The target is a bacterial protein containing an (S)-ureidoglycine aminohydrolase cupin domain. The site consists of a stretch of strand, the proline-rich loop that follows it, and some neighboring charged and polar side chains.

Target sequence: MPVEKIVTLEQSEPVSRTSGPKPNPKSGEPFTNNVTYFDHSSGNFKAGTWDCTAGSWEHNHPKLEFCYIVEGSVKIIEEDSGVTHVYNKGDSFVVPKGTRVTWVVEEYAKKLFVSAAHLEGL

Starting binder, a 63-residue minibinder: QKKKYEQTLEFKGKTYIIIIYNDDDDDDDDDGIKYLEIKGYPAKKFKDFDSAKDFLKEQIKKQ

Backbone model:
């Protein structure tokens, strides 16, 4: 493997970027940018930024995800309970793998994220 | 009817168009997404962006 270097989010070169409409919106026409700055060769650890315009969508979270809201706000509605969480700038939260939620962005939101997989047996 | 969405993917110095296919007749557990394709590689279907990127890594290694 190449020697790993410190990666500075939003300053280092991205590993990848995806950009475009959120598929299957529940409301609105949310447009998202997802920028990966670090992607461990195992595929089990990623770090990056995400932003999105107004809209909502259902999501089944495939990986454990840490989120920190940099700008705007998001609402997370748990599908099984209806419990609603509102996260504003400066808030952080973790979504466990397999959580079924609705994401709602009223105007705009930006977050930092870390996603992780295969943590069993640690 | 299938619905489709396009996103761009920038990866390893190149830009690709990713086509995201939905299936209106399918209650698929993957948020209604049936599969992804990379424009220019029509015979390949991918479950997610990670598998698409893994494929592209292998294509780049051959060049």
């Amino acid at each position: 493997m190449p020697v790993e270097k410190i990666v500075t989010l939003e300053q280092s070169e991205p590993v990848s970027r995806t950009s475009g409409p959120k598929p299957n919106p529940k409301s609105g026409e949310p447009f998202t940018n997802n920028v990966t700055y670090f992607d461990h060769s195992s595929g089990n650890f990623k770090a990056g930024t995400w932003d999105c315009t107004a809209g909502s969508w259902e999501h089944n979270h495939p990986k454990l995800e840490f989120c920190y809201i940099v700008e705007g706000s998001v609402k997370i509605i748990e599908e099984d309970s209806g419990v609603t969480h509102v996260y504003n700038k400066g808030d952080s939260f973790v979504v466990p793998k397999g959580t079924r939620v609705t994401w709602v962005v009223e105007e705009y939101a930006k977050k930092l994220f870390v996603s992780a997989a295969h943590l069993e047996g640690l | 009817q299938k619905k489709k969405y396009e996103q761009t993917l920038e990866f390893k110095g190149k830009t690709y168009i990713i086509i995201i296919y939905n299936d209106d007749d399918d209650d698929d557990d993957d948020d209604g997404i049936k599969y992804l394709e990379i424009k220019g590689y029509p015979a390949k279907k991918f479950k997610d962006f990670d598998s698409a990127k893994d494929f592209l890594k292998e294509q780049i290694k051959k060049q």

All structures and outcomes here are computed predictions, and none has been tested by experiment.

The binder's first strand runs along target residues V15 to P21, while its second strand meets the target loop at P23 and N24. A binder loop approaches target H59 and N60, and a binder helix faces target D39, K46 and K63. Each design below is made from the best one so far, the working design, and compared with it.

## Position 31

Is predicted binding lower or higher after D to Y at position 31? Neither; it is essentially the same. In its binder loop, D31 hydrogen-bonds to target N24, H59 and N60. Y31 gives up those bonds, lies against target E58, H59, N60, E79 and R100, and hydrogen-bonds to E79. Binder I33 also leaves target P23. The gains and losses may cancel, and D31 stays.

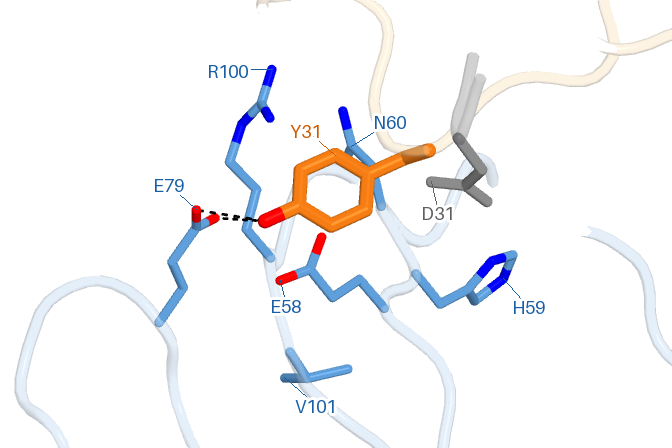
D to Y at position 31, with the old side chain gray, the new one orange, and target residues including E58, H59, N60, E79 and R100 blue. Throughout, dashed lines are the polar contacts of just the one model drawn; the text goes by what most predictions agree on, which may be fewer bonds.

## Position 12

What does K to M at position 12 do to the modelled interaction? Nothing notable; it holds. Either side chain only grazes target V15 from a binder loop, so the positive charge seems to matter little here. The working design keeps K12.

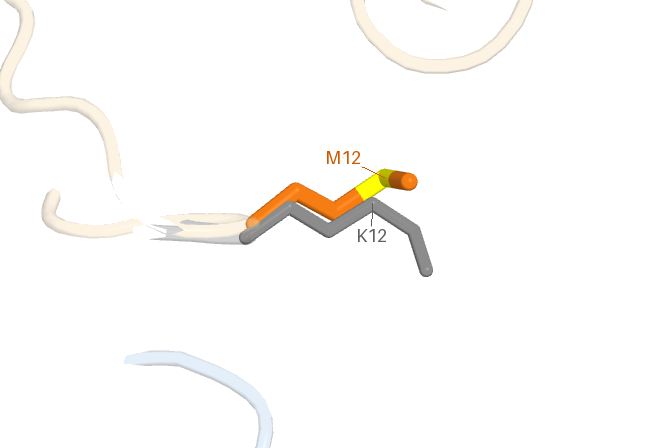
K to M at position 12, with no target residue near enough to draw.

## Position 10

Is binding lost with E to T at position 10? No, it is predicted to be preserved. T10 lacks the packing of E10 against target R17, but keeps the backbone hydrogen bond to it. This first-strand position probably contributes mainly through its backbone. The replacement is not adopted.

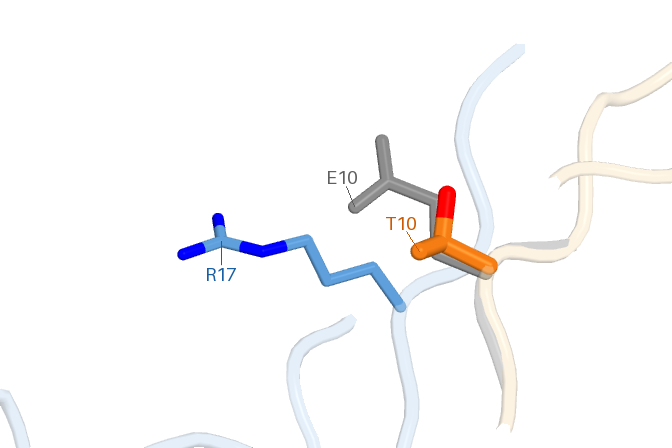
E to T at position 10, beside target R17.

## Position 50

Is predicted binding lower or higher after D to N at position 50? Much lower. From the binder helix, D50 forms salt bridges with target K46 and K63, though it also sits near the like-charged D39. Neutral N50 only brushes target D39, G43 and K46. Binder D31 also loses target H59, and binder I33 loses target P23. The attraction to the lysines apparently outweighs any repulsion from D39, so D50 stays.

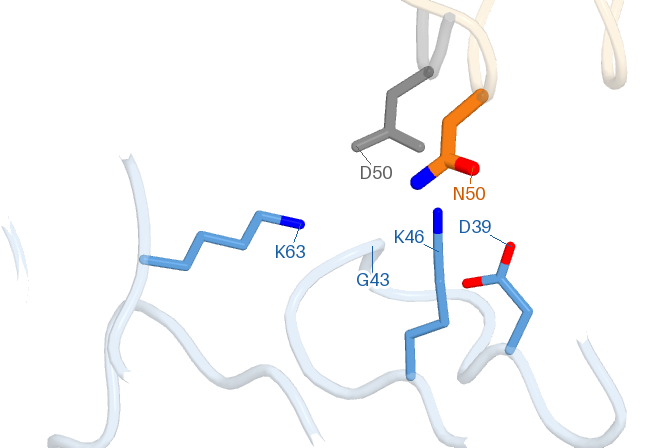
D to N at position 50, with target D39, G43, K46 and K63.

## Position 22

What does N to T at position 22 do to the interaction? It tightens it in the prediction. On the binder's second strand, N22 both touches and hydrogen-bonds to target N24, whereas T22 keeps only the packing. The contacts alone do not explain the gain, though threonine's branched side chain generally suits a strand and may steady this one. This becomes the working design.

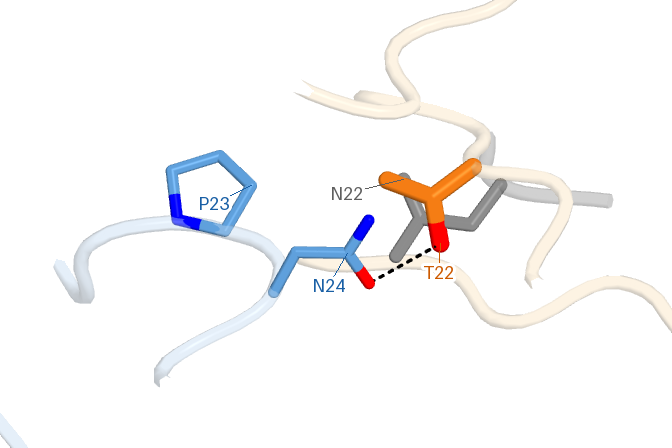
N to T at position 22, beside target P23 and N24.

## Position 7

Is binding lost with Q to H at position 7? Yes, predicted binding declines sharply. Q7, in the binder's first strand, lies over target S19 and G20 and hydrogen-bonds to the backbone of P21. With H7 the binder has no reliable placement, so its contacts cannot be read. A rigid ring may fit this spot less well than a slim, flexible amide. Q7 stays.

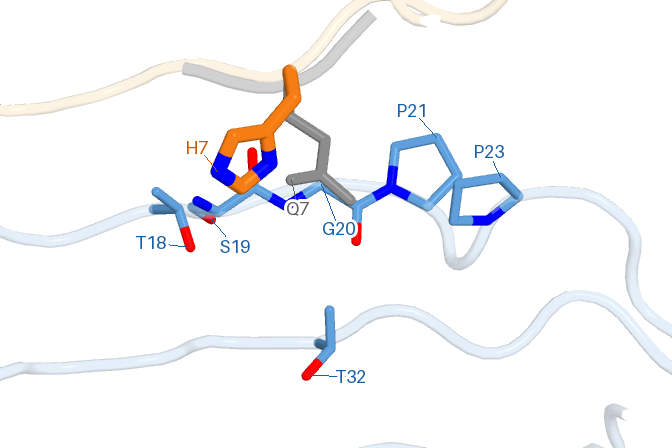
Q to H at position 7, laid onto the earlier design's pose, with target S19, G20 and P21.

## Positions 7 and 53

Is predicted binding lower or higher after Q to F at position 7 and K to L at position 53? Far lower. F7 rests on target S19, G20 and P21, but its ring cannot donate the hydrogen bond that Q7 makes. In the binder helix, L53 loses the bond from K53 to target S16.

Binder Y5 and D31 also lose contacts with the target loop. A new salt bridge from binder K57 to target D39 and packing of binder F11 on target V15 do not make up the difference. Either replacement could be responsible, and neither is kept.

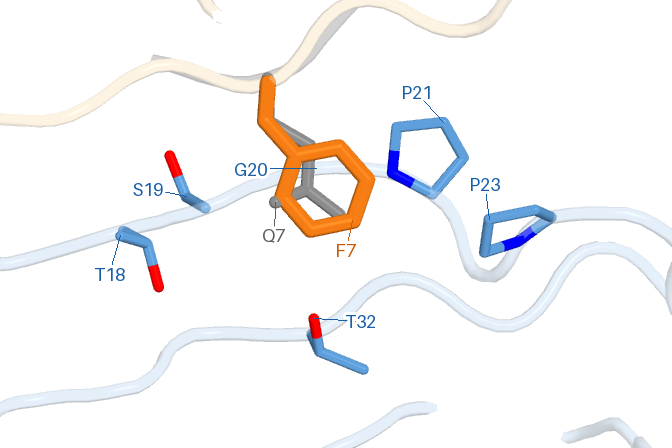
Q to F at position 7, with target S19, G20 and P21.

## Positions 22 and 53

What do T to Y at position 22 and K to N at position 53 do to the modelled interaction? They loosen it greatly. Y22 still touches target N24, but the shorter N53 loses the hydrogen bond to target S16 and only skims K46. Binder Y5 slips off target P21 and P25, and binder D31 loses its bond to target N24. Bulk beside the loop, lost reach from the helix, or both may be at fault. The working design stands.

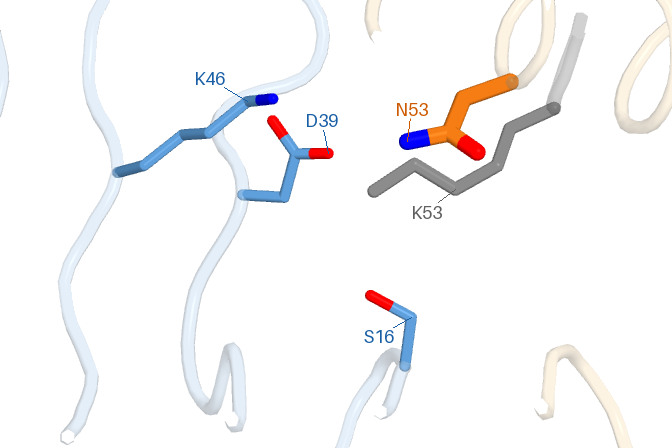
K to N at position 53, with target S16, D39 and K46.

## Position 22 again

Is binding lost with T to D at position 22? Yes, it is predicted to decline. D22 touches target N24 and restores a hydrogen bond to it, while binder Y5 loses its contact with target P21. Both N and D make that bond and both fare worse than T, which suggests that suiting the strand matters more than bonding to N24. T22 stays.

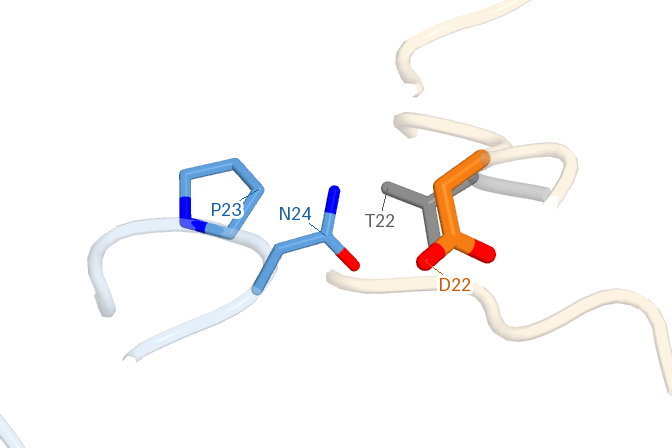
T to D at position 22, beside target P23 and N24.

## Positions 5 and 9

Is predicted binding lower or higher after Y to L at position 5 and L to K at position 9? Much lower. In the binder's first strand, Y5 spreads across target P21, P23, N24 and P25 and hydrogen-bonds to the N24 backbone, while L9 rests on target T18. The new design cannot be placed with confidence. Leucine lacks the flat ring that suits prolines, and lysine brings charge to a packing contact, but the two effects cannot be separated. Both replacements are dropped.

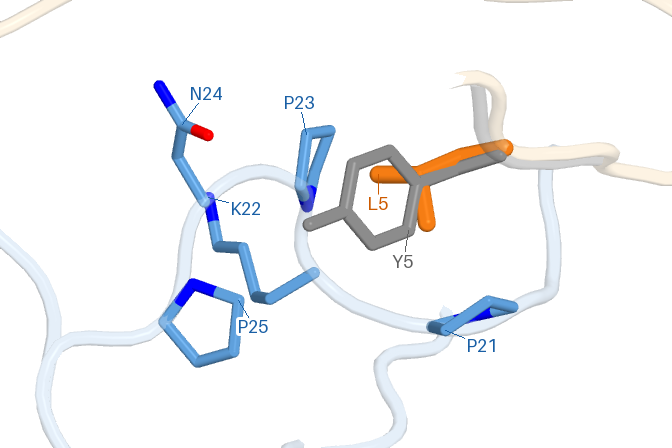
Y to L at position 5, laid onto the earlier design's pose, with target P21 through P25.

## Positions 7 and 8

What do Q to F at position 7 and T to P at position 8 do to the interaction? They weaken it severely in the prediction, and no dependable pose emerges. Binder T8 pairs backbone to backbone with target S19. Proline has no amide hydrogen and tends to disrupt strands, while F7 cannot make the Q7 bond to target P21. Either could undo the pairing, and neither is carried forward.

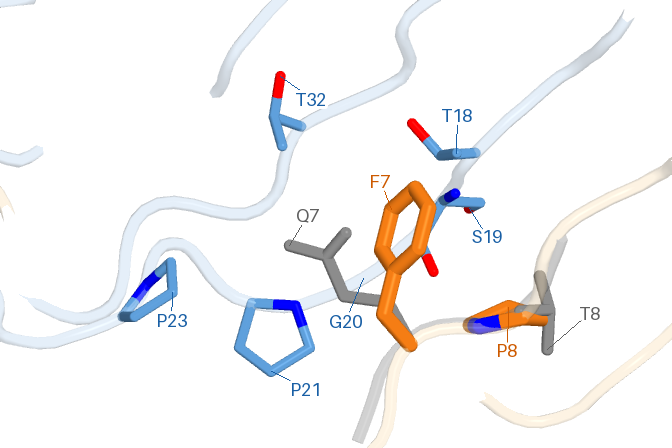
Q to F at position 7 and T to P at position 8, laid onto the earlier design's pose, with target T18 through P21.

## Position 12 again

Is binding lost with K to M at position 12, now that T22 is present? No, the prediction is again that it is preserved. Both side chains remain at the fringe of the interface, just reaching target V15. K12 is retained.

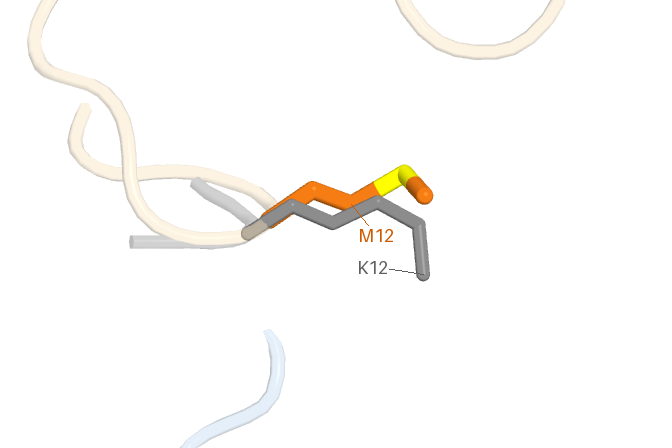
K to M at position 12, with no target residue close enough to show.

## Positions 6 and 28

Is predicted binding lower or higher after E to D at position 6 and D to Y at position 28? Neither; it is about level. Binder strand position 6 makes only glancing contact with target G20 and P21, before and after, as does binder loop position 28 with target R100. Even the large tyrosine finds no firm hold, and the working design is unchanged.

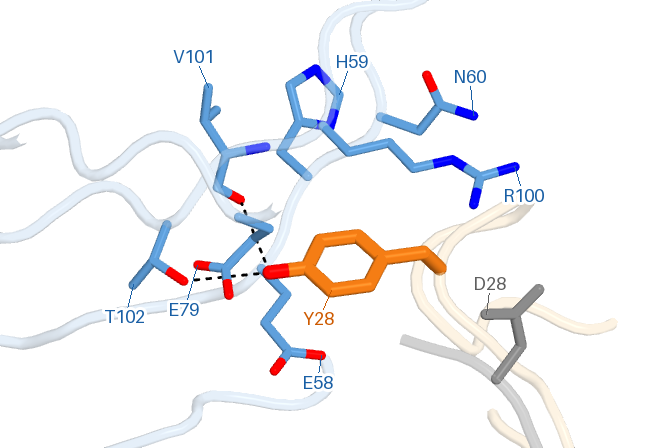
D to Y at position 28, with the old binder laid onto the new pose, near target E58, H59 and R100.

## Position 6

What does E to Q at position 6 do to the modelled interaction? Very little; it holds. Like E6, Q6 just skims target G20 and P21, so its charge appears unimportant. Binder Y5 loses target P21 and binder D28 moves near the like-charged target E58, without evident cost. E6 stays.

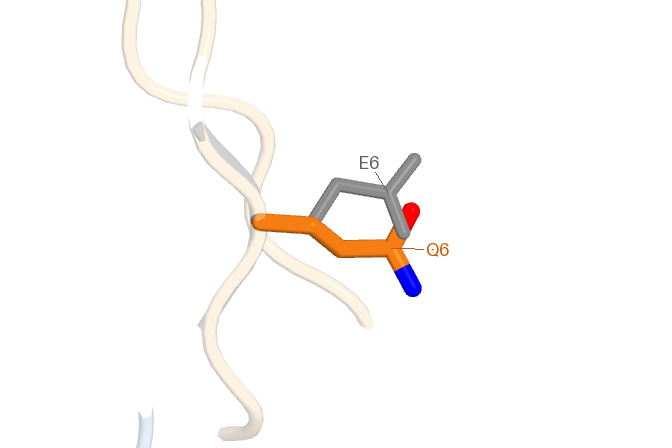
E to Q at position 6, with no target residue near enough to draw.

## Positions 21 and 43

Is binding lost with Y to T at position 21 and A to G at position 43? No, predicted binding improves. Neither binder position touches the target consistently, before or after, so contacts do not explain the result. T21 in the second strand or G43 in a loop may help the binder's own fold, but neither is tested alone. Both enter the working design.

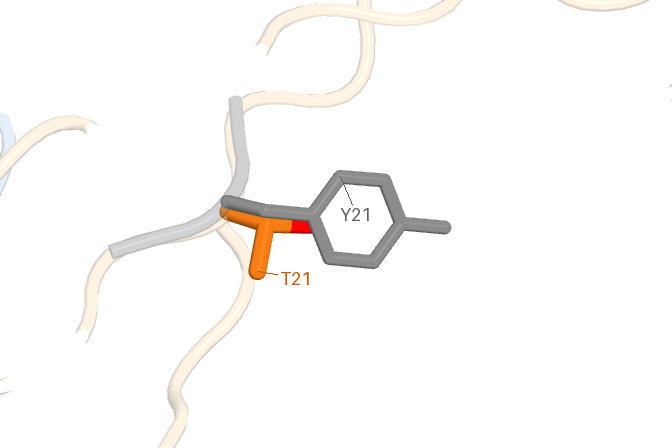
Y to T at position 21, with no target residue close enough to show.

## Positions 7 and 24

Is predicted binding lower or higher after Q to H at position 7 and D to P at position 24? Lower. Here H7 lies on target S19, G20 and P21 and keeps the hydrogen bond to the P21 backbone. Binder position 24 goes from no steady contact to a light touch on target N24, while binder Y5 loses target P25. The cause cannot be assigned to either replacement, but keeping the P21 bond is evidently not enough. Neither is kept.

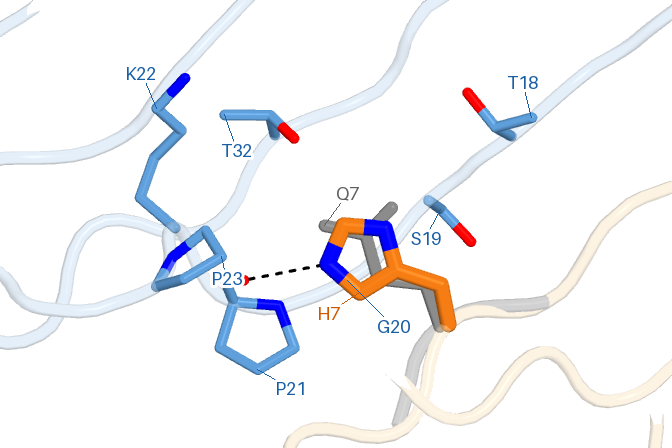
Q to H at position 7, with target T18 through P23.

## What this target wants

The best design carries Y to T at position 21, N to T at position 22 and A to G at position 43. It has a confidently modelled interface and is predicted to bind better than the starting binder.

Final sequence: QKKKYEQTLEFKGKTYIIIITTDDDDDDDDDGIKYLEIKGYPGKKFKDFDSAKDFLKEQIKKQ

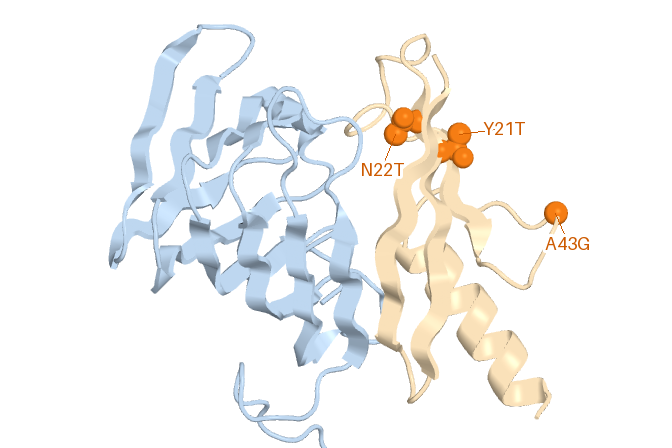
The whole final complex, with the target pale blue, the binder pale orange and the side chains that differ from the start as orange spheres.

The predictions favor an unbroken binder strand, with the backbones of positions 8 and 10 paired to target S19 and R17. Along it they favor glutamine at position 7, since every design with a ring there fares worse. Aromatic Y5 against the target's prolines and nonpolar L9 on target T18 also look worth keeping, although they are only tested together. Binder I20 and I33 add nonpolar packing on target P23, and binder F49 on target T18.

Beside target N24, the predictions prefer a small, branched threonine at binder position 22. On the helix they favor a negative charge at position 50, facing target K46 and K63. They also lean toward the long, positive K53, which in the final design bonds to target S16 and D39, though it is never replaced alone. Binder positions 6, 10, 12, 28 and 31 tolerate the replacements tried, while the pair T21 and G43 helps from outside the interface.

The changes to avoid, as modelled, are neutralizing position 50, putting a ring at position 7, returning to N or D at position 22, and probably placing proline in the paired strand.